# Mutating a Nanobody Against an ANR Family Transcriptional Regulator

The target was an ANR family transcriptional regulator from *Yersinia intermedia*; the sequence shown may be one domain of it. Structures and binding outcomes alike were computed by models, and none was measured in the laboratory.

Target sequence: MPESECDWWTSDYVALATQAAEKEQAGAWEEAFLQWDLAANSALLDMNRAWAQGRARFCRKRHAVLLRQAMYQQGRLHPVVM

Starting nanobody (VHH), numbered sequentially along the chain shown: EVQLVESGGGLVQPGGSLRLSCAASGYTVSSYAHGWYRQAPGKGREFVAAIYSSGSTLYADSVKGRFTISRDNSKNTVYLQMNSLRAEDTAVYYCAAWRLGTPYTNYWGQGTQVTVSS

Structure prediction before any mutation:
Amino acid sequence: MPESECDWWTSDYVALATQAAEKEQAGAWEEAFLQWDLAANSALLDMNRAWAQGRARFCRKRHAVLLRQAMYQQGRLHPVVM
Amino acid sequence: EVQLVESGGGLVQPGGSLRLSCAASGYTVSSYAHGWYRQAPGKGREFVAAIYSSGSTLYADSVKGRFTISRDNSKNTVYLQMNSLRAEDTAVYYCAAWRLGTPYTNYWGQGTQVTVSS
Repeated sequence: MPESECDWWTSDYVALATQAAEKEQAGAWEEAFLQWDLAANSALLDMNRAWAQGRARFCRKRHAVLLRQAMYQQGRLHPVVM
Repeated sequence: EVQLVESGGGLVQPGGSLRLSCAASGYTVSSYAHGWYRQAPGKGREFVAAIYSSGSTLYADSVKGRFTISRDNSKNTVYLQMNSLRAEDTAVYYCAAWRLGTPYTNYWGQGTQVTVSS
């Protein structure tokens, strides 16, 4: 009995999640976050949606950490006369 | 009180154009991500296009170069411009809205029929 509407056959999830993973692997954290968010919204299976949501949160945190680190380093370099 | 109302569907010849509208009420469109999805008879739901609050857009490969998603914040409306329409674009088109990140809250319109027939 085919009780699952498998995301593989009945939604775009696999294609969208693949694109998100490629951006994540490339370190494009903001783009990966948006692409994982889109994959989550497109998922039919709860397991895939939860996975994509988790990846989206990871990429969002990663982006925020790197942005914060860059701002800190700029601040350390610019206010040198103090 | 959140509502999404699609309009603009209809019958069109192959190669023709249509513009779908998604009028939103109960929230501000600039604060949400929006997407268009479609479902043809006997098929699963298919992603078409999305626009995020930043203005970033994403498209399914099958519609790139033919469809354009946009929004007009003054009218609280999201649009899908569909050009060079093909028979395989025949479907019910749904507008969706969700907040980026958590919590996920998805709102859906009722759908508007697009039929591309020679």

## S56M, W98N and L100M

The first mutant combined S56M in CDR2 with W98N and L100M in CDR3. It ranked far worse than the starting design, which stayed as the baseline. In the baseline, W98 hydrogen-bonded to target D37 and packed against target L38 and N41. L100 sat against target F33, L34 and D37, while S56 only grazed L34. The model could not place the mutant with confidence, so there were no new contacts to interpret. Replacing the large aromatic W98 with small, polar asparagine probably cost packing, but the three mutations came together and the blame cannot be divided.

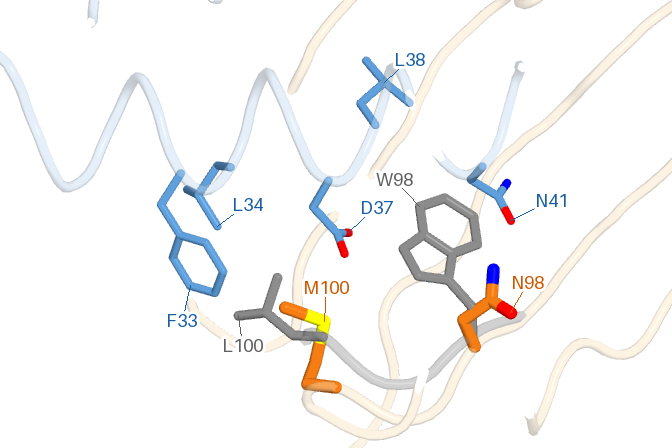
Close-up of W98N and L100M, with the mutant laid onto the earlier design's pose (old side chains gray, new ones orange, target residues blue); target residues F33, L34, D37, L38 and N41 are drawn. These views use one predicted model apiece and draw its polar contacts as dashes; only those that persist from model to model count as bonds in the text.

## S56T, P103G and Y104R

The next mutant joined S56T in CDR2 to P103G and Y104R in CDR3. Its predicted effect was positive, and it became the new baseline. T56 now packed against target L34, which S56 had only grazed. G103 made a backbone hydrogen bond to target R49, where P103 had no lasting contact. R104 made a backbone hydrogen bond to target N41, whereas Y104 had just touched Q53. L58 also gained packing on Q35, although the framework residues Y37 and R45 lost hydrogen bonds to N41 and to the backbone of S42. The new CDR contacts may have outweighed those losses, but the mutant does not show which mutation mattered most.

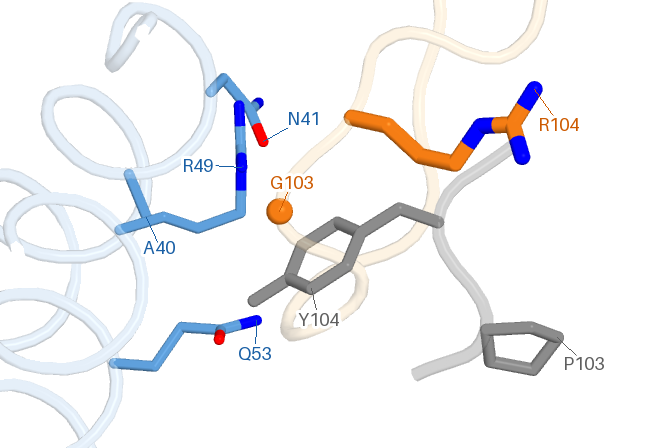
Close-up of P103G and Y104R, with the old binder laid onto the new pose; target residues A40, N41, R49 and Q53 are drawn.

## Y52V

This mutant changed CDR2 residue Y52 to valine. The mutation was predicted to weaken binding, so the baseline was kept. Y52 had packed on target L34 and D37, hydrogen-bonded to D37, and reached the backbone of L34 and L38 with further hydrogen bonds. V52 kept only the packing on L34. T102 and G103 gained backbone hydrogen bonds to D37, but G103 gave up its bond to R49. Valine is smaller and cannot hydrogen-bond through its side chain, which probably explains the loss.

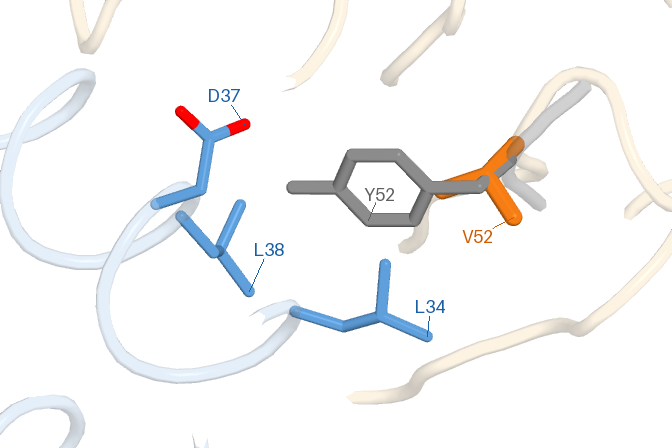
Close-up of Y52V; target residues L34, D37 and L38 are drawn.

## T105V

Here T105, near the end of CDR3, became valine. The mutant ranked better and was carried forward as the new baseline. The contacts offered little explanation. T105 had made no steady contact with the target, and V105 did no more than brush N41. Meanwhile, Y52 lost its hydrogen bond to the backbone of L38. The cause of the predicted gain was therefore left open.

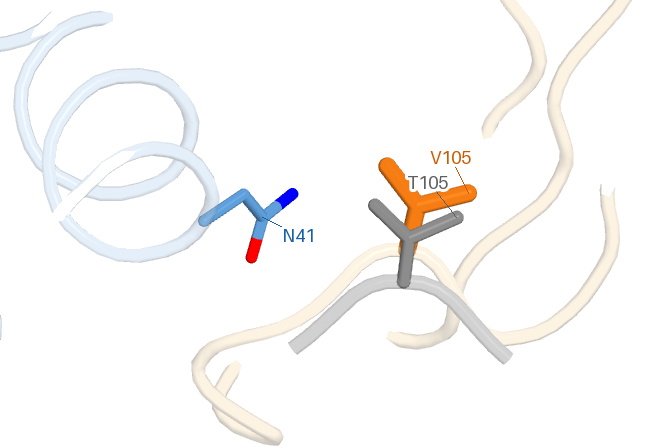
Close-up of T105V; target residue N41 is drawn.

## G103D

In this mutant, CDR3 residue G103 was replaced by aspartate. The mutation was expected to hurt binding, and the baseline did not change. On charge alone it might have looked attractive, since D103 packed against the positively charged target residue R49, and against Q53 as well. However, the backbone hydrogen bond from position 103 to R49 disappeared, as did the one from neighboring G101 to Q53. The likeliest reading is that the new side-chain contacts did not make up for the lost backbone bonds.

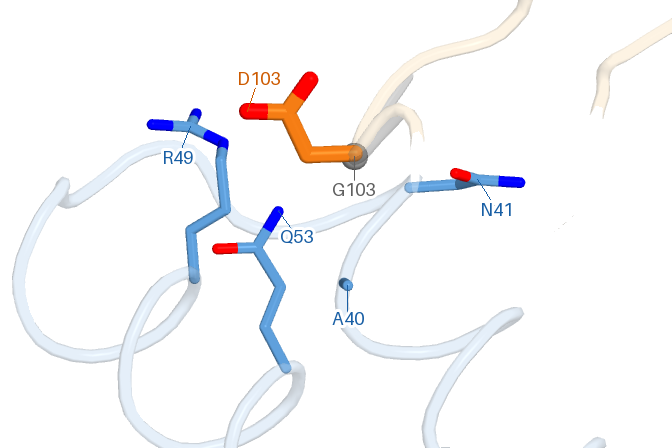
Close-up of G103D; target residues A40, N41, R49 and Q53 are drawn.

## L58D

The next mutation, L58D, fell in CDR2. Its predicted effect was strongly negative, so the baseline stood. L58 had packed against target L34, Q35 and L38, a largely greasy patch. With aspartate there, the model returned no pose it could trust. Putting a negative charge against two leucines, in place of a hydrophobic side chain, probably removed favorable packing without offering anything in return.

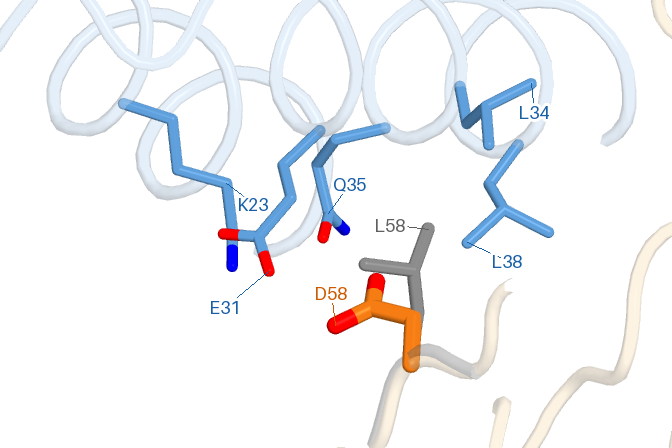
Close-up of L58D, with the mutant laid onto the earlier design's pose; target residues K23, E31, L34, Q35 and L38 are drawn.

## Y52H

Position 52 in CDR2 was revisited with histidine. This mutant ranked about level with the baseline, which was retained. Y52 had by now packed on target L34, D37 and L38, with hydrogen bonds to D37 and to the backbone of L34. H52 kept only the L34 packing, while L100 gained contact with the same leucine. Histidine is also a polar aromatic residue, and that resemblance may be why so many lost contacts cost so little in the prediction.

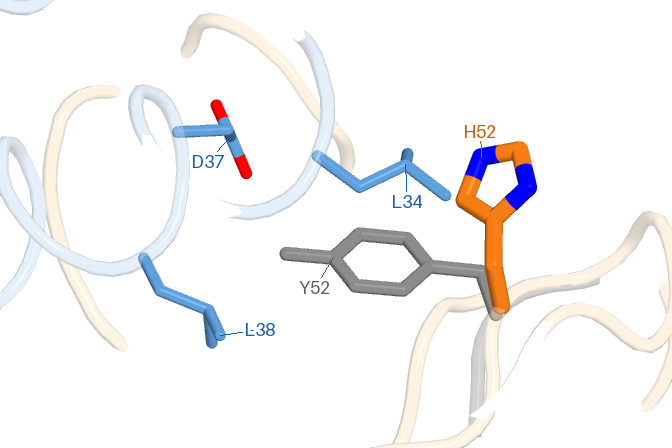
Close-up of Y52H; target residues L34, D37 and L38 are drawn.

## T102P

This mutant placed proline at T102 in CDR3. The mutation was predicted to make no real difference, and the baseline remained in place. T102 had lightly touched target Q53; P102 made a backbone hydrogen bond to that same residue. One extra hydrogen bond on paper did not translate into a better rank, and the contacts do not say why.

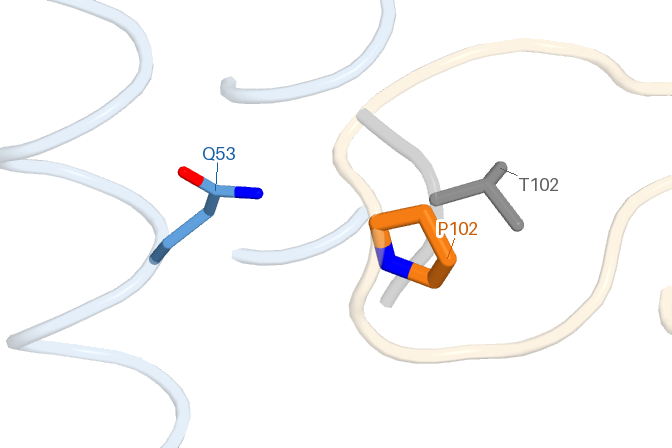
Close-up of T102P; target residue Q53 is drawn.

## Y52L

At CDR2 position 52, tyrosine was exchanged for leucine. The mutant ranked worse, leaving the baseline as it was. L52 still packed on target L34, but the contacts with D37 and L38 and the hydrogen bond to the L34 backbone were gone. L58 picked up packing on K23, while T56 lost its packing on L34. Leucine is hydrophobic and fairly large, so greasiness alone was probably not enough here; it lacks tyrosine's aromatic ring and its polar group.

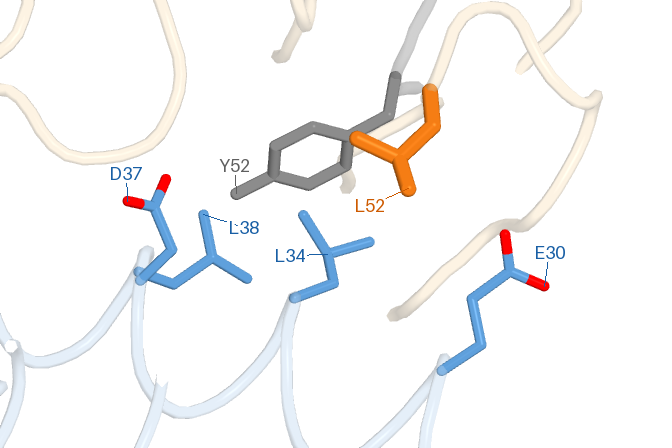
Close-up of Y52L; target residues E30, L34, D37 and L38 are drawn.

## Y52S

Serine was then modelled at the same CDR2 position. The mutation was expected to hurt, and the baseline was not replaced. S52 packed on target L34 but made none of tyrosine's other contacts. T102 gained a backbone hydrogen bond to Q53, and V105 now packed on N41, yet neither rescued the rank. Serine keeps a hydroxyl but has no ring and little bulk, so a polar group by itself also seemed insufficient.

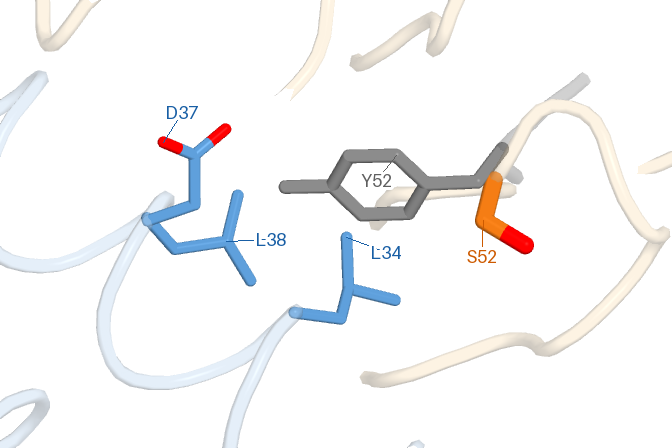
Close-up of Y52S; target residues L34, D37 and L38 are drawn.

## T56S

This mutant reversed one earlier mutation, returning CDR2 residue T56 to serine. The predicted effect was close to neutral, and the baseline kept its threonine. S56 only skimmed target L34, where T56 had packed. Y52 also lost its packing on D37 and its hydrogen bond to that residue, while L100 gained packing on L34. Threonine's extra methyl group therefore appeared to add little measurable advantage in the model, even though it made a fuller contact.

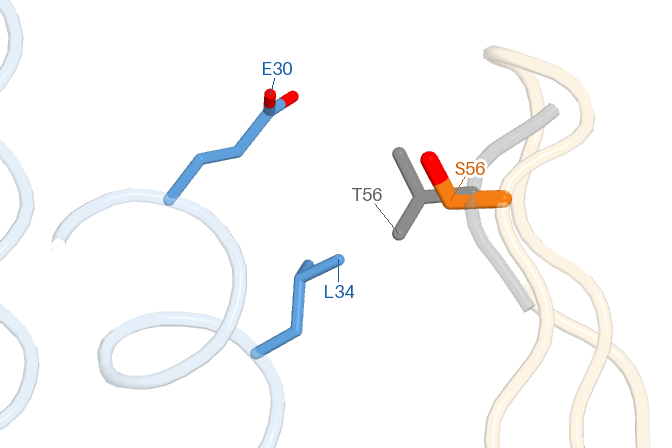
Close-up of T56S; target residues E30 and L34 are drawn.

## Y52R

Arginine was the next replacement for Y52 in CDR2. It was predicted to weaken binding severely, and the baseline was unchanged. The positive charge might have been expected to suit target D37, to which Y52 had hydrogen-bonded. Instead, the model produced no reliable placement, so no arginine contacts could be read. The nearby acidic residue was evidently not enough to make up for tyrosine in the prediction.

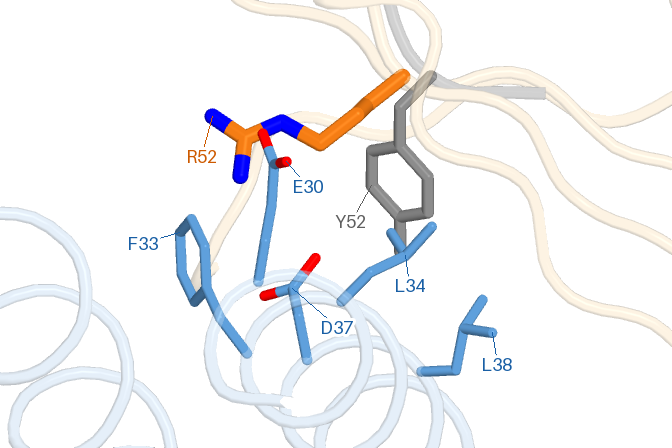
Close-up of Y52R; target residues E30, F33, L34, D37 and L38 are drawn.

## Y52D

Next, Y52 in CDR2 became aspartate. This mutant also ranked worse, and the baseline held. D52 kept packing on target L34 but lost the interactions with D37 and L38. Elsewhere, T56 gained packing on E31 and L58 on K23. Aspartate carries the same charge as D37, which may have hurt, but uncharged valine, leucine and serine had also ranked worse. Loss of the aromatic ring is the reason that fits them all.

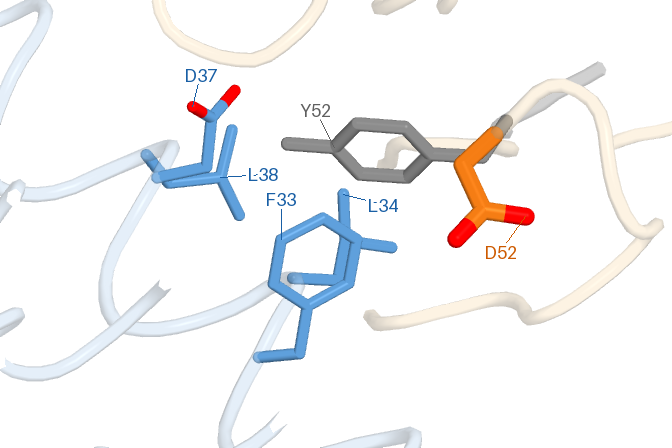
Close-up of Y52D; target residues F33, L34, D37 and L38 are drawn.

## Y52K

Lysine was also modelled at CDR2 position 52. The predicted effect was strongly negative, and the baseline was kept. As with arginine, no trustworthy pose emerged, so there were no replacement contacts to examine. Lysine is long and positively charged but not aromatic, and its possible attraction to target D37 did not save the prediction.

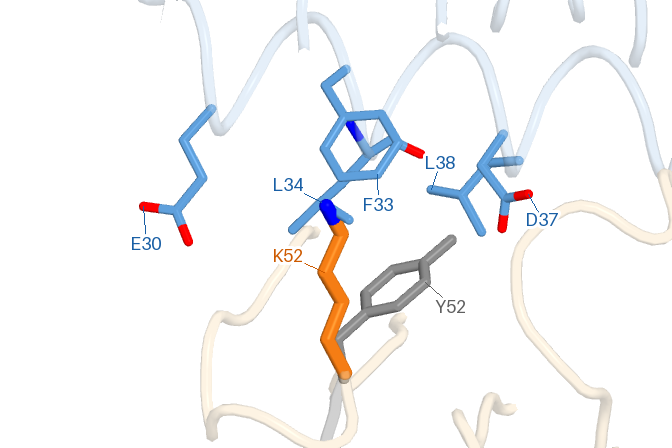
Close-up of Y52K, with the mutant laid onto the earlier design's pose; target residues E30, F33, L34, D37 and L38 are drawn.

## R104M

In CDR3, R104 was changed to methionine. The mutant was ranked roughly equal to the baseline, which was not replaced. M104 preserved the backbone hydrogen bond to target N41, so the main contact at this position did not depend on arginine's side chain. Y52 lost its hydrogen bonds to D37 and the L34 backbone, along with its packing on D37, while L100 gained packing on L34. The retained backbone bond may help explain the small effect.

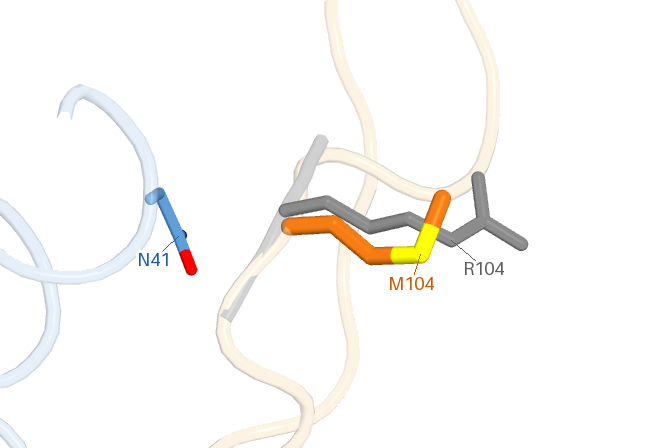
Close-up of R104M; target residue N41 is drawn.

## L100W

This mutant replaced CDR3 residue L100 with tryptophan. The mutation was predicted to strengthen binding, and it entered the baseline. L100 had packed on target F33 and D37. W100 kept both contacts, extended its packing to A56, R57 and R60, and hydrogen-bonded to the backbone of F33. L58 lost its packing on Q35. Tryptophan's large aromatic surface probably suited this broader patch, which combines a phenylalanine with the long side chains of two arginines.

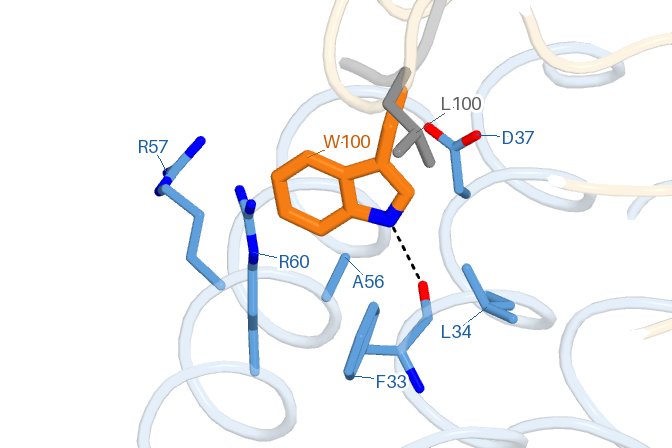
Close-up of L100W; target residues F33, L34, D37, A56, R57 and R60 are drawn.

## The overall best design

The best design was this last baseline, carrying S56T, L100W, P103G, Y104R and T105V. It ranked far better than the starting nanobody, and its modelled interface was confident.

Final nanobody: EVQLVESGGGLVQPGGSLRLSCAASGYTVSSYAHGWYRQAPGKGREFVAAIYSSGTTLYADSVKGRFTISRDNSKNTVYLQMNSLRAEDTAVYYCAAWRWGTGRVNYWGQGTQVTVSS

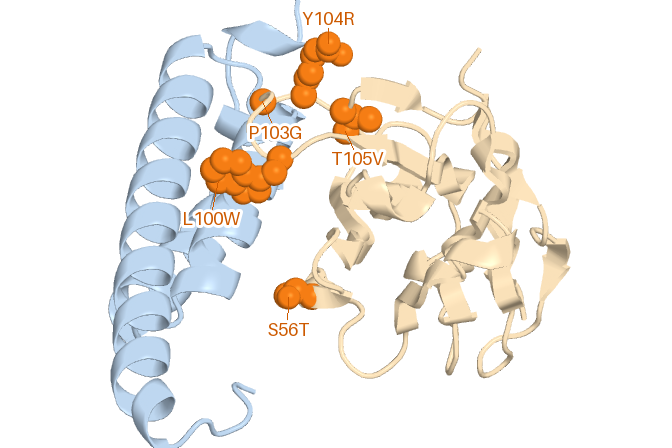
The whole final complex, with the target pale blue, the binder pale orange, and the side chains that differ from the start shown as orange spheres.

## What this target wants from a binder

The predictions favor a greasy CDR2 surface against target L34 and L38. Binder L58 should stay hydrophobic, since aspartate there was strongly disfavored. At position 52, a polar aromatic side chain suited the site best: tyrosine held its place and histidine came close, whereas valine, leucine, serine and aspartate ranked worse, and arginine and lysine far worse. The acidic D37 nearby is not a reason to put a positive charge at 52.

In CDR3, position 100 favored a large aromatic side chain that could cover F33, A56, R57 and R60. W98, which contacted D37 and L38 in the final model, is worth keeping, though its only replacement was tested alongside two other mutations. Glycine at 103 is preferable to aspartate, probably because the backbone bond to R49 matters more than an added charge.

Other positions were more forgiving. Threonine and serine were nearly equivalent at 56, as were arginine and methionine at 104, and threonine and proline at 102. Valine at 105 was favored over threonine for reasons the contacts did not reveal. Broadly, the predictions favor aromatic and hydrophobic side chains over the target's greasy patches, with CDR3 backbone hydrogen bonds left intact, and they caution against trading either for a charge chosen only to match a nearby residue.